How does a binder grip the edge of a β-sheet, where backbone groups need hydrogen-bond partners and nonpolar side chains sit among charged ones? That is the problem posed by this site on a bacterial DUF7695 domain-containing protein.

Here is the target: MEPIKTRTTRKGTYYKCIHCGDEIFWNTHKRYTSCSCGKIAIDGCEDYVRIIGNERDYEEVVQQD

And here is our starting minibinder, 92 residues long: GNLSEPEMLMELYRKSENEYQANVLIIDEGKEYPLTVPIKIIDGKAYIGTIITGKGKSIPVKRIVKNANDFRPILDAVTRIALMVLKILKAQ

The predicted pose of the binder on its target:
């Protein structure tokens, strides 16, 4: 049974699947949100983010004001 | 961004029908604080009695998560407890 993995939310971040190009914003309101090809998914809130998928399959892009 | 806040990485394992374990790594001010959080499930409630530090020290906590049929309340509770333990460790 695979563990649930989370990390501290980095606000203003999105996750871009390198395979299909979909971009998923950090706040998914605790909803499991998958990219079109299914290689990654994000399940995030204000306090933590659950990233499903291998680190090699996405880019983490930080937006700064 | 501001990097004054701790960063936390967590892995929550379902060890058995009645047992979870959270392995937590807190990174704060360049230092790492690994924590092990054993969790027992009894009658739909999660009981967190102690947190074990990287040096093997047991820090007593007394937390009950009343709705532990879903992992999300457990994640919420472990996050809060781990940050509380960090404050204790930083104060010695």

Every structure and effect we discuss comes from comparing computed models, and none is measured.

The binder's first strand pairs with the target's edge: M8, M10 and L12 make backbone hydrogen bonds to target T8, T6 and I4. Its first helix meets target I4, T6 and Y48 and forms salt bridges with target K30 and D43. Each step modifies the best design so far, which we call the template. Substitutions are always in the binder and come in pairs, so their individual roles are inferences.

We begin with E7→D and R72→H. On the strand, E7 grazes target T8; on the helix, R72 contacts target K30 and forms a salt bridge with D43. Predicted affinity is higher, and this becomes the template. H72 hydrogen-bonds to target D43 and rests against K30 and Y48, while D7 brushes target T8 and R10. A compact ring may suit this partly aromatic patch.

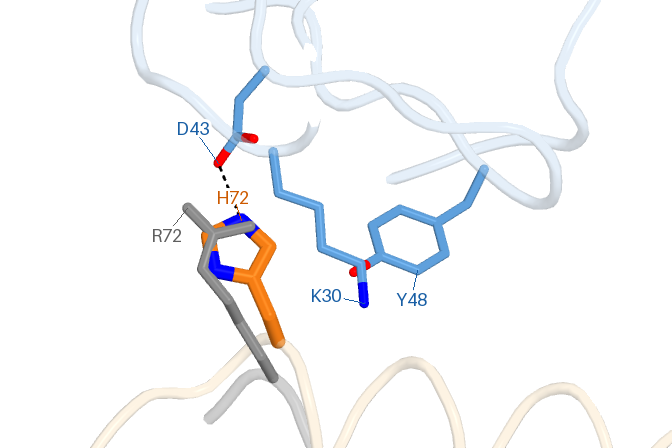
R72→H, with the old side chain gray, the new one orange, and target K30, D43 and Y48 blue. In every panel, a dashed line is a polar contact in that particular model; a bond that most other predictions lack is treated as absent in the text.

Next come M8→W and R14→Y, both on the strand. M8 hydrogen-bonds to target T8, and R14 lies against target M1. The pair is expected to hurt badly. No reliable binding arrangement emerges, so we can only suspect that the rings crowd the paired strands.

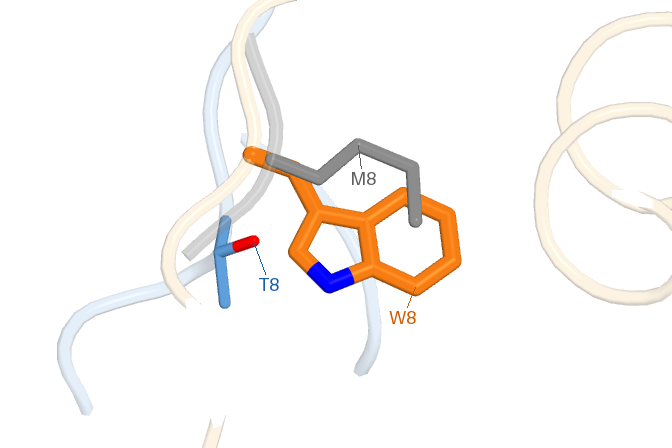
M8→W beside target T8, overlaid on the template's pose.

Now take S4→D and M10→F. S4, in the opening loop, has no lasting contact, while M10 pairs with target T6. This is a far poorer predicted binder. Its placement is uncertain, leaving no contacts to explain why.

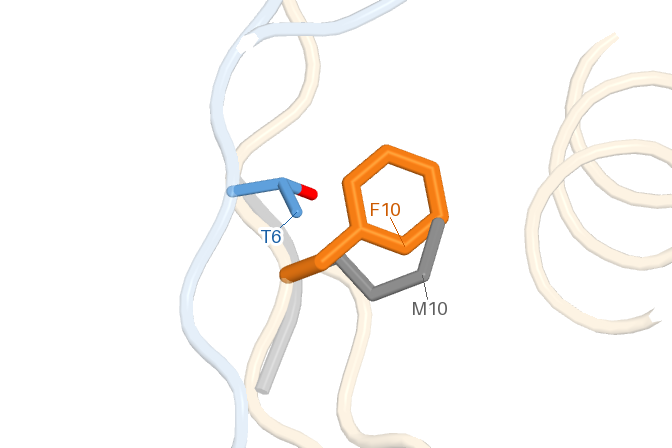
M10→F near target T6, in the template's pose.

What about S4→P with R80→K? Alongside the same unengaged serine, this changes a helix arginine that forms a salt bridge with target D47. The combination is predicted to be beneficial, and we keep both. The bridge disappears, but P4 settles against target T8, L3 against target R10, and N2 against target V62. Proline plausibly stiffens the loop into a shape that fits.

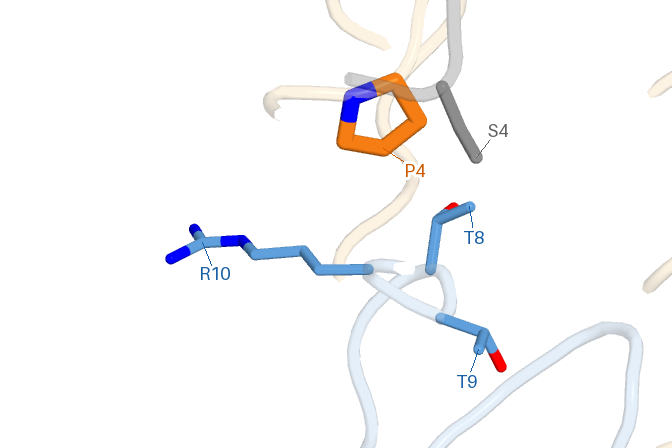
S4→P with target T8, T9 and R10.

The next step combines L3→F and F71→Y. Loop residue L3 leans on target R10, and helix residue F71 on target I4. Predicted affinity is much lower. Y71 keeps its contact and adds hydrogen bonds to target D43 and R50, but F3 only skims target R10 and V62, and N2 loses its contact. Perhaps the new bonds cannot repay a looser loop or the cost of shedding water.

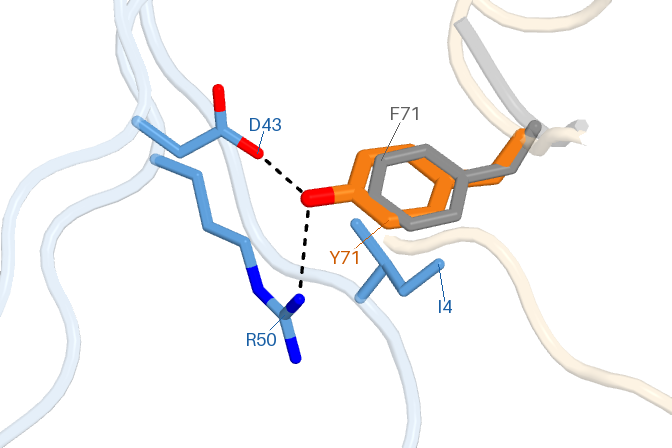
F71→Y among target I4, D43 and R50.

On the strand, we try D7→S and L12→M. D7 lightly touches target T8 and R10; L12 pairs with and lies against target I4. The result is a poorer predicted binder. M12 preserves those interactions and S7 meets target T8. Despite some gains elsewhere, H72 loses target Y48 and N2 loses target V62, suggesting an unfavorable shift across the interface.

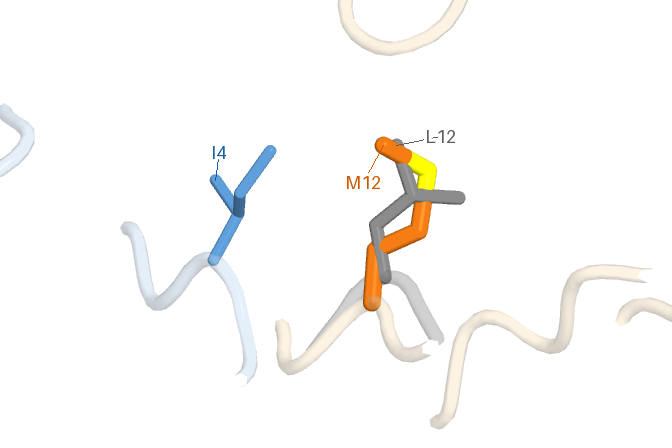
L12→M beside target I4.

In the loop, N2→L and P4→R replace residues resting on target V62 and T8, respectively. This is predicted to be strongly deleterious. Neither newcomer holds a contact, and L3 lets go of target R10. The loop may need proline's rigidity, and arginine could be repelled by that nearby positive charge.

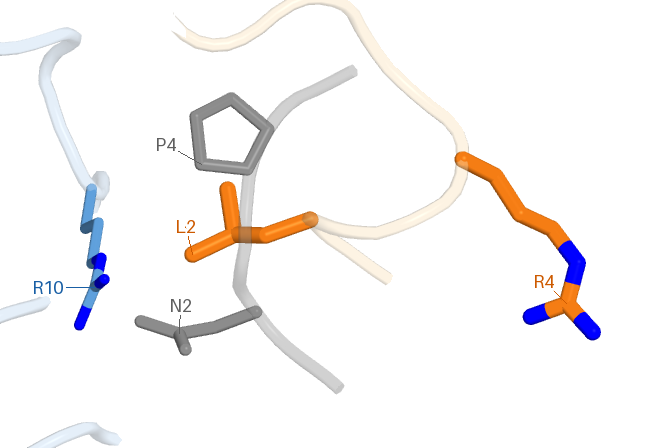
N2→L and P4→R near target R10, with the old binder overlaid on the new pose.

Consider L9→F and E11→N, where the existing strand residues lie along target R7 and K5. Predicted affinity falls sharply, and the binder cannot be placed with confidence. Losing a negative charge beside the target's lysine is one possible cause.

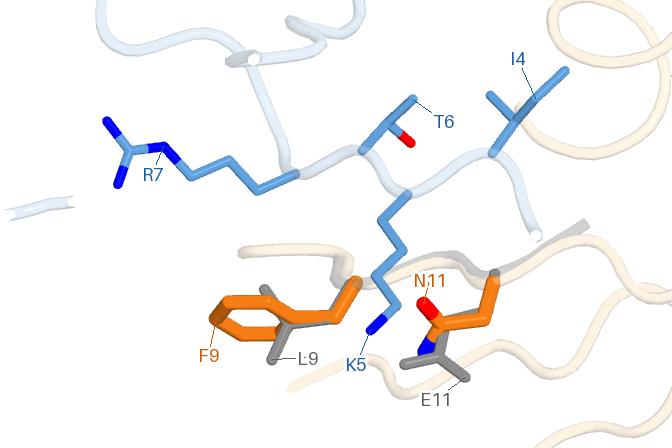
L9→F and E11→N in the template's pose, with target I4, K5, T6 and R7.

Then come L3→W and H72→F. L3 contacts target R10, while H72 touches target K30 and hydrogen-bonds with D43 and Y48. Together they are expected to hurt greatly. There is no dependable model of this complex, though phenylalanine's inability to make histidine's side-chain hydrogen bond could matter.

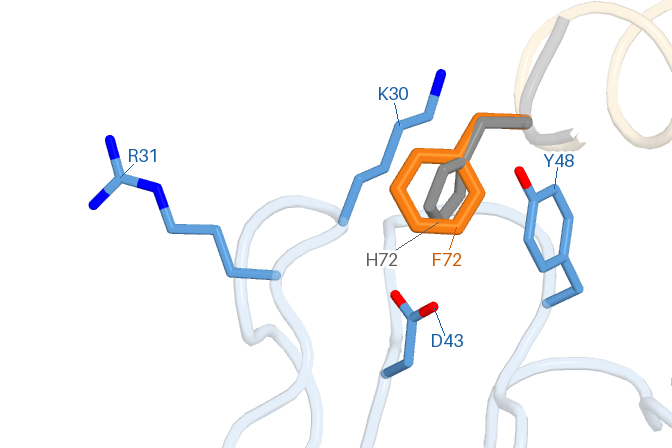
H72→F in the template's pose, with target K30, R31, D43 and Y48.

We turn to Y13→W and Q21→E. Y13 sits against target P3, and Q21, on the second strand, has no persistent partner on the target. This is a better predicted binder, so both enter the template. W13 still covers target P3, E21 stays unengaged, and N2 loses target V62. A broader ring may fit the proline better, or the added charge may help; the contacts do not settle it.

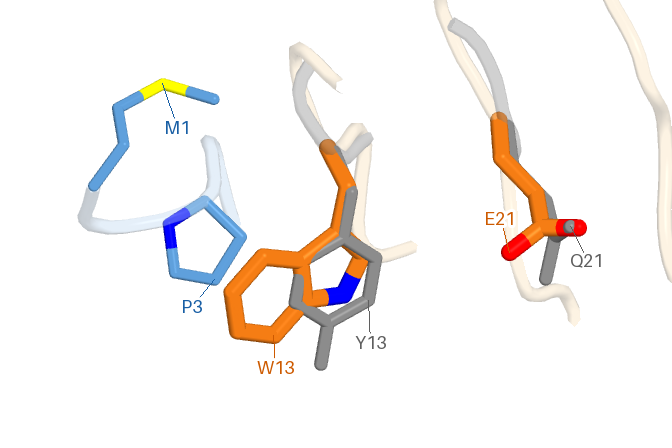
Y13→W and Q21→E, with target M1 and P3.

Where loop meets strand, we try P6→N and D7→Y. P6 just reaches target T8, and D7 grazes target R7, T8 and R10. Predicted affinity is far lower, with no trustworthy arrangement to inspect. Rigidity and negative charge near the target's arginines may matter more than such light contacts suggest.

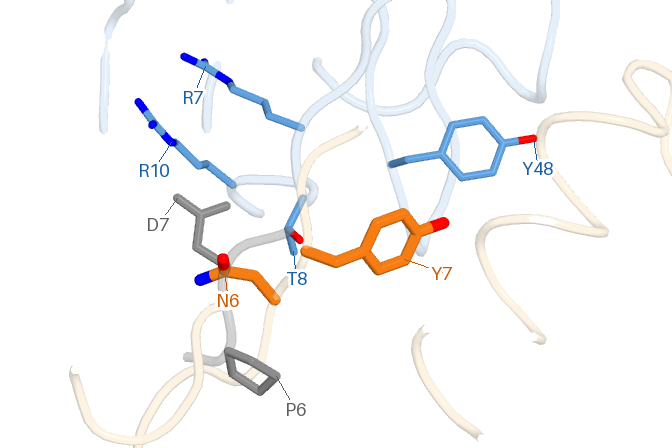
P6→N and D7→Y in the template's pose, with target R7, T8, R10 and Y48.

Another step pairs G1→L with L9→S. The terminal glycine has no stable contact, whereas L9 lies along target R7. The variant is a much poorer predicted binder. L1 finds no partner and S9 still meets target R7, but P4 loses target R10. Serine probably covers less of arginine's hydrocarbon stem than leucine does.

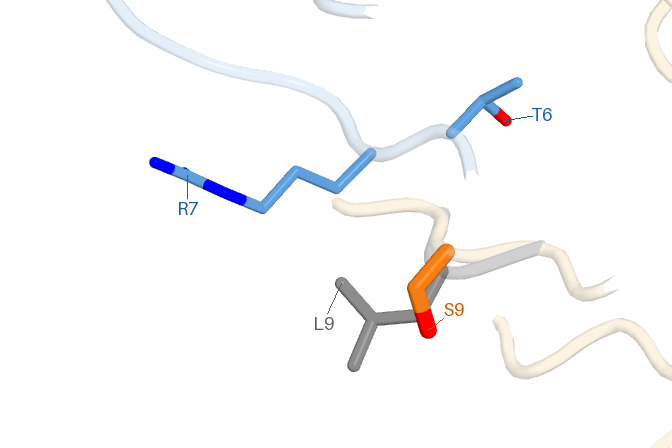
L9→S with target T6 and R7, the old binder overlaid on the new pose.

With N2→G and W13→T, we change a now unengaged loop residue and the ring on target P3. The effect is predicted to be severely deleterious. The binding geometry is unresolved, but removing the aromatic surface is a reasonable suspect.

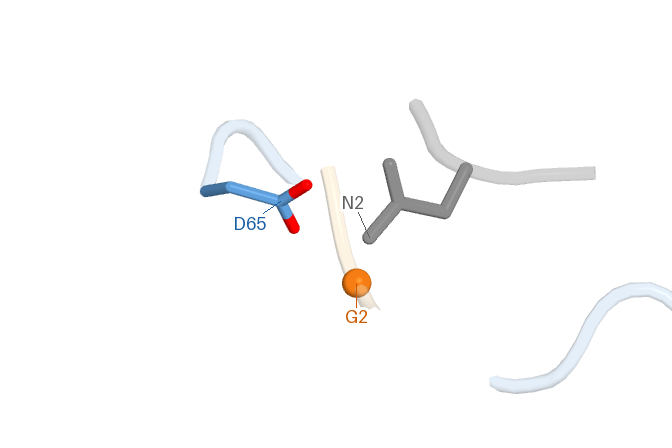
N2→G and target D65, in the template's pose.

How about E11→Q and L12→M? E11 rests against target K5, and L12 bonds to the backbone of target I4. Predicted affinity drops steeply, and no convincing complex forms. L12→M appeared earlier with a milder loss, which hints at E11→Q, although both the partner substitution and the template differ.

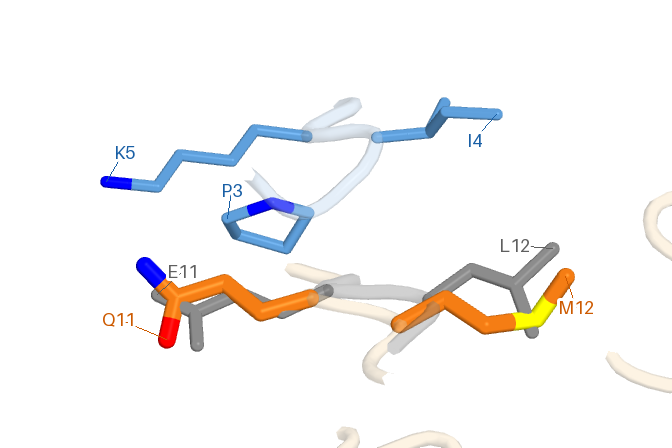
E11→Q and L12→M in the template's pose, with target P3, I4 and K5.

On the helix, we make L75→F and D76→E. L75 touches target Y48; D76 hydrogen-bonds to that tyrosine and forms a salt bridge with target K30. These are expected to hurt considerably. F75 reaches target T6 as well, and E76 keeps the bridge but loses the hydrogen bond, while P4 slips off target R10. Larger side chains may disturb a close fit.

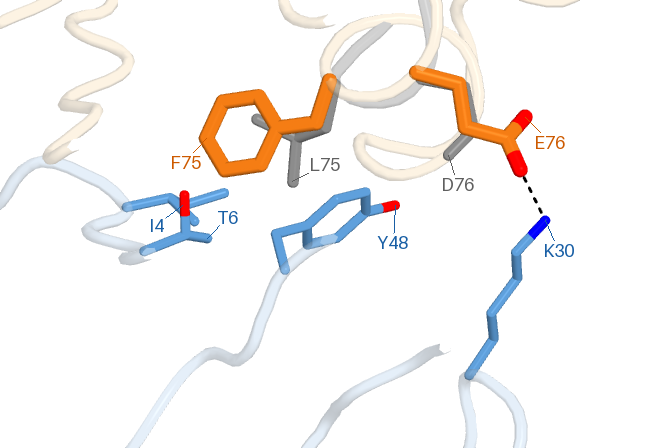
L75→F and D76→E with target I4, T6, K30 and Y48.

Now we pair D7→E with E11→Q. D7 brushes target R7, T8 and R10, and E11 contacts target K5. This is a far poorer predicted binder, without a credible placement. Every pair that neutralizes E11 fares badly, suggesting that its charge matters, though none isolates it.

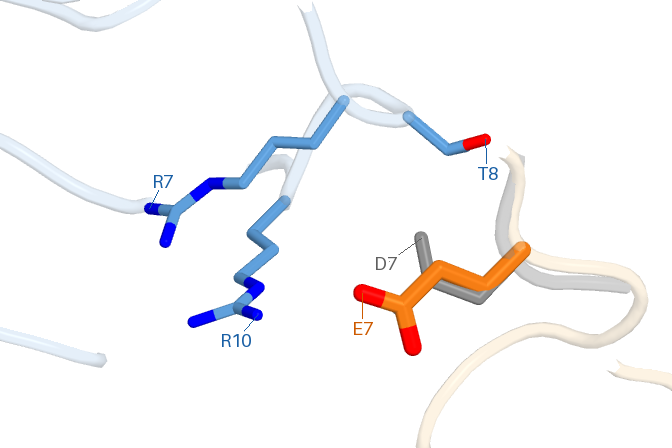
D7→E in the template's pose, with target R7, T8 and R10.

Take P4→I and L12→I. P4 nestles against target T8 and R10, while L12 pairs with target I4. Predicted affinity is much lower. I12 retains the backbone bond, but the loop's new isoleucine holds no contact, again suggesting that proline contributes through its shape.

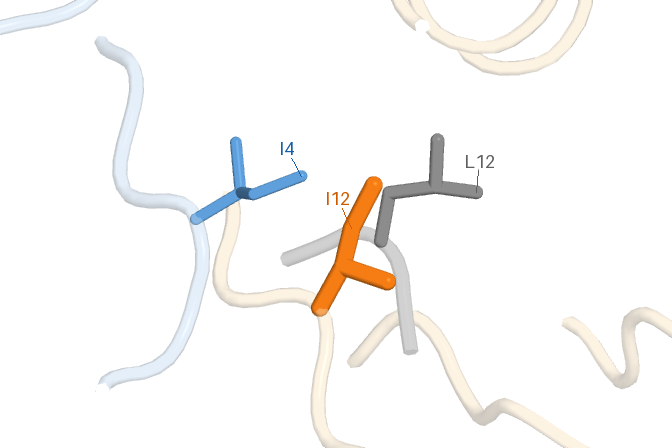
L12→I beside target I4.

The best design therefore carries S4→P, E7→D, Y13→W, Q21→E, R72→H and R80→K. It is a far better predicted binder than the start, with a confidently modelled interface.

Here is its sequence: GNLPEPDMLMELWRKSENEYEANVLIIDEGKEYPLTVPIKIIDGKAYIGTIITGKGKSIPVKRIVKNANDFHPILDAVTKIALMVLKILKAQ

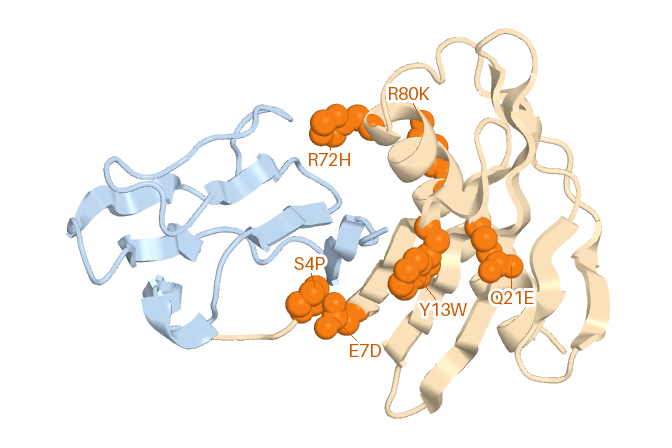
The final complex, with the target pale blue, the binder pale orange, and side chains that differ from the start as orange spheres.

So what does this target want? The predictions favor a strand whose positions 8, 10 and 12 pair with the backbone of target T8, T6 and I4. Between and beyond them, they favor leucine at 9 against target R7, glutamate at 11 beside target K5, and a broad aromatic ring at 13 over target P3. Leading into the strand, they favor leucine at 3, proline at 4 and aspartate at 7, near target T8 and R10. On the helix, they favor nonpolar F71 and L75 against target I4 and Y48, with compact, polar H72 and D76 engaging target K30, D43 and Y48.

With the caution that every substitution has a partner, the predictions argue against replacing the loop's prolines, neutralizing position 11, or putting bulky rings at 3, 7 through 10, or 75. They also favor keeping the hydrogen bonds at 72 and 76, while extra ones from 71 are no guarantee of higher predicted affinity.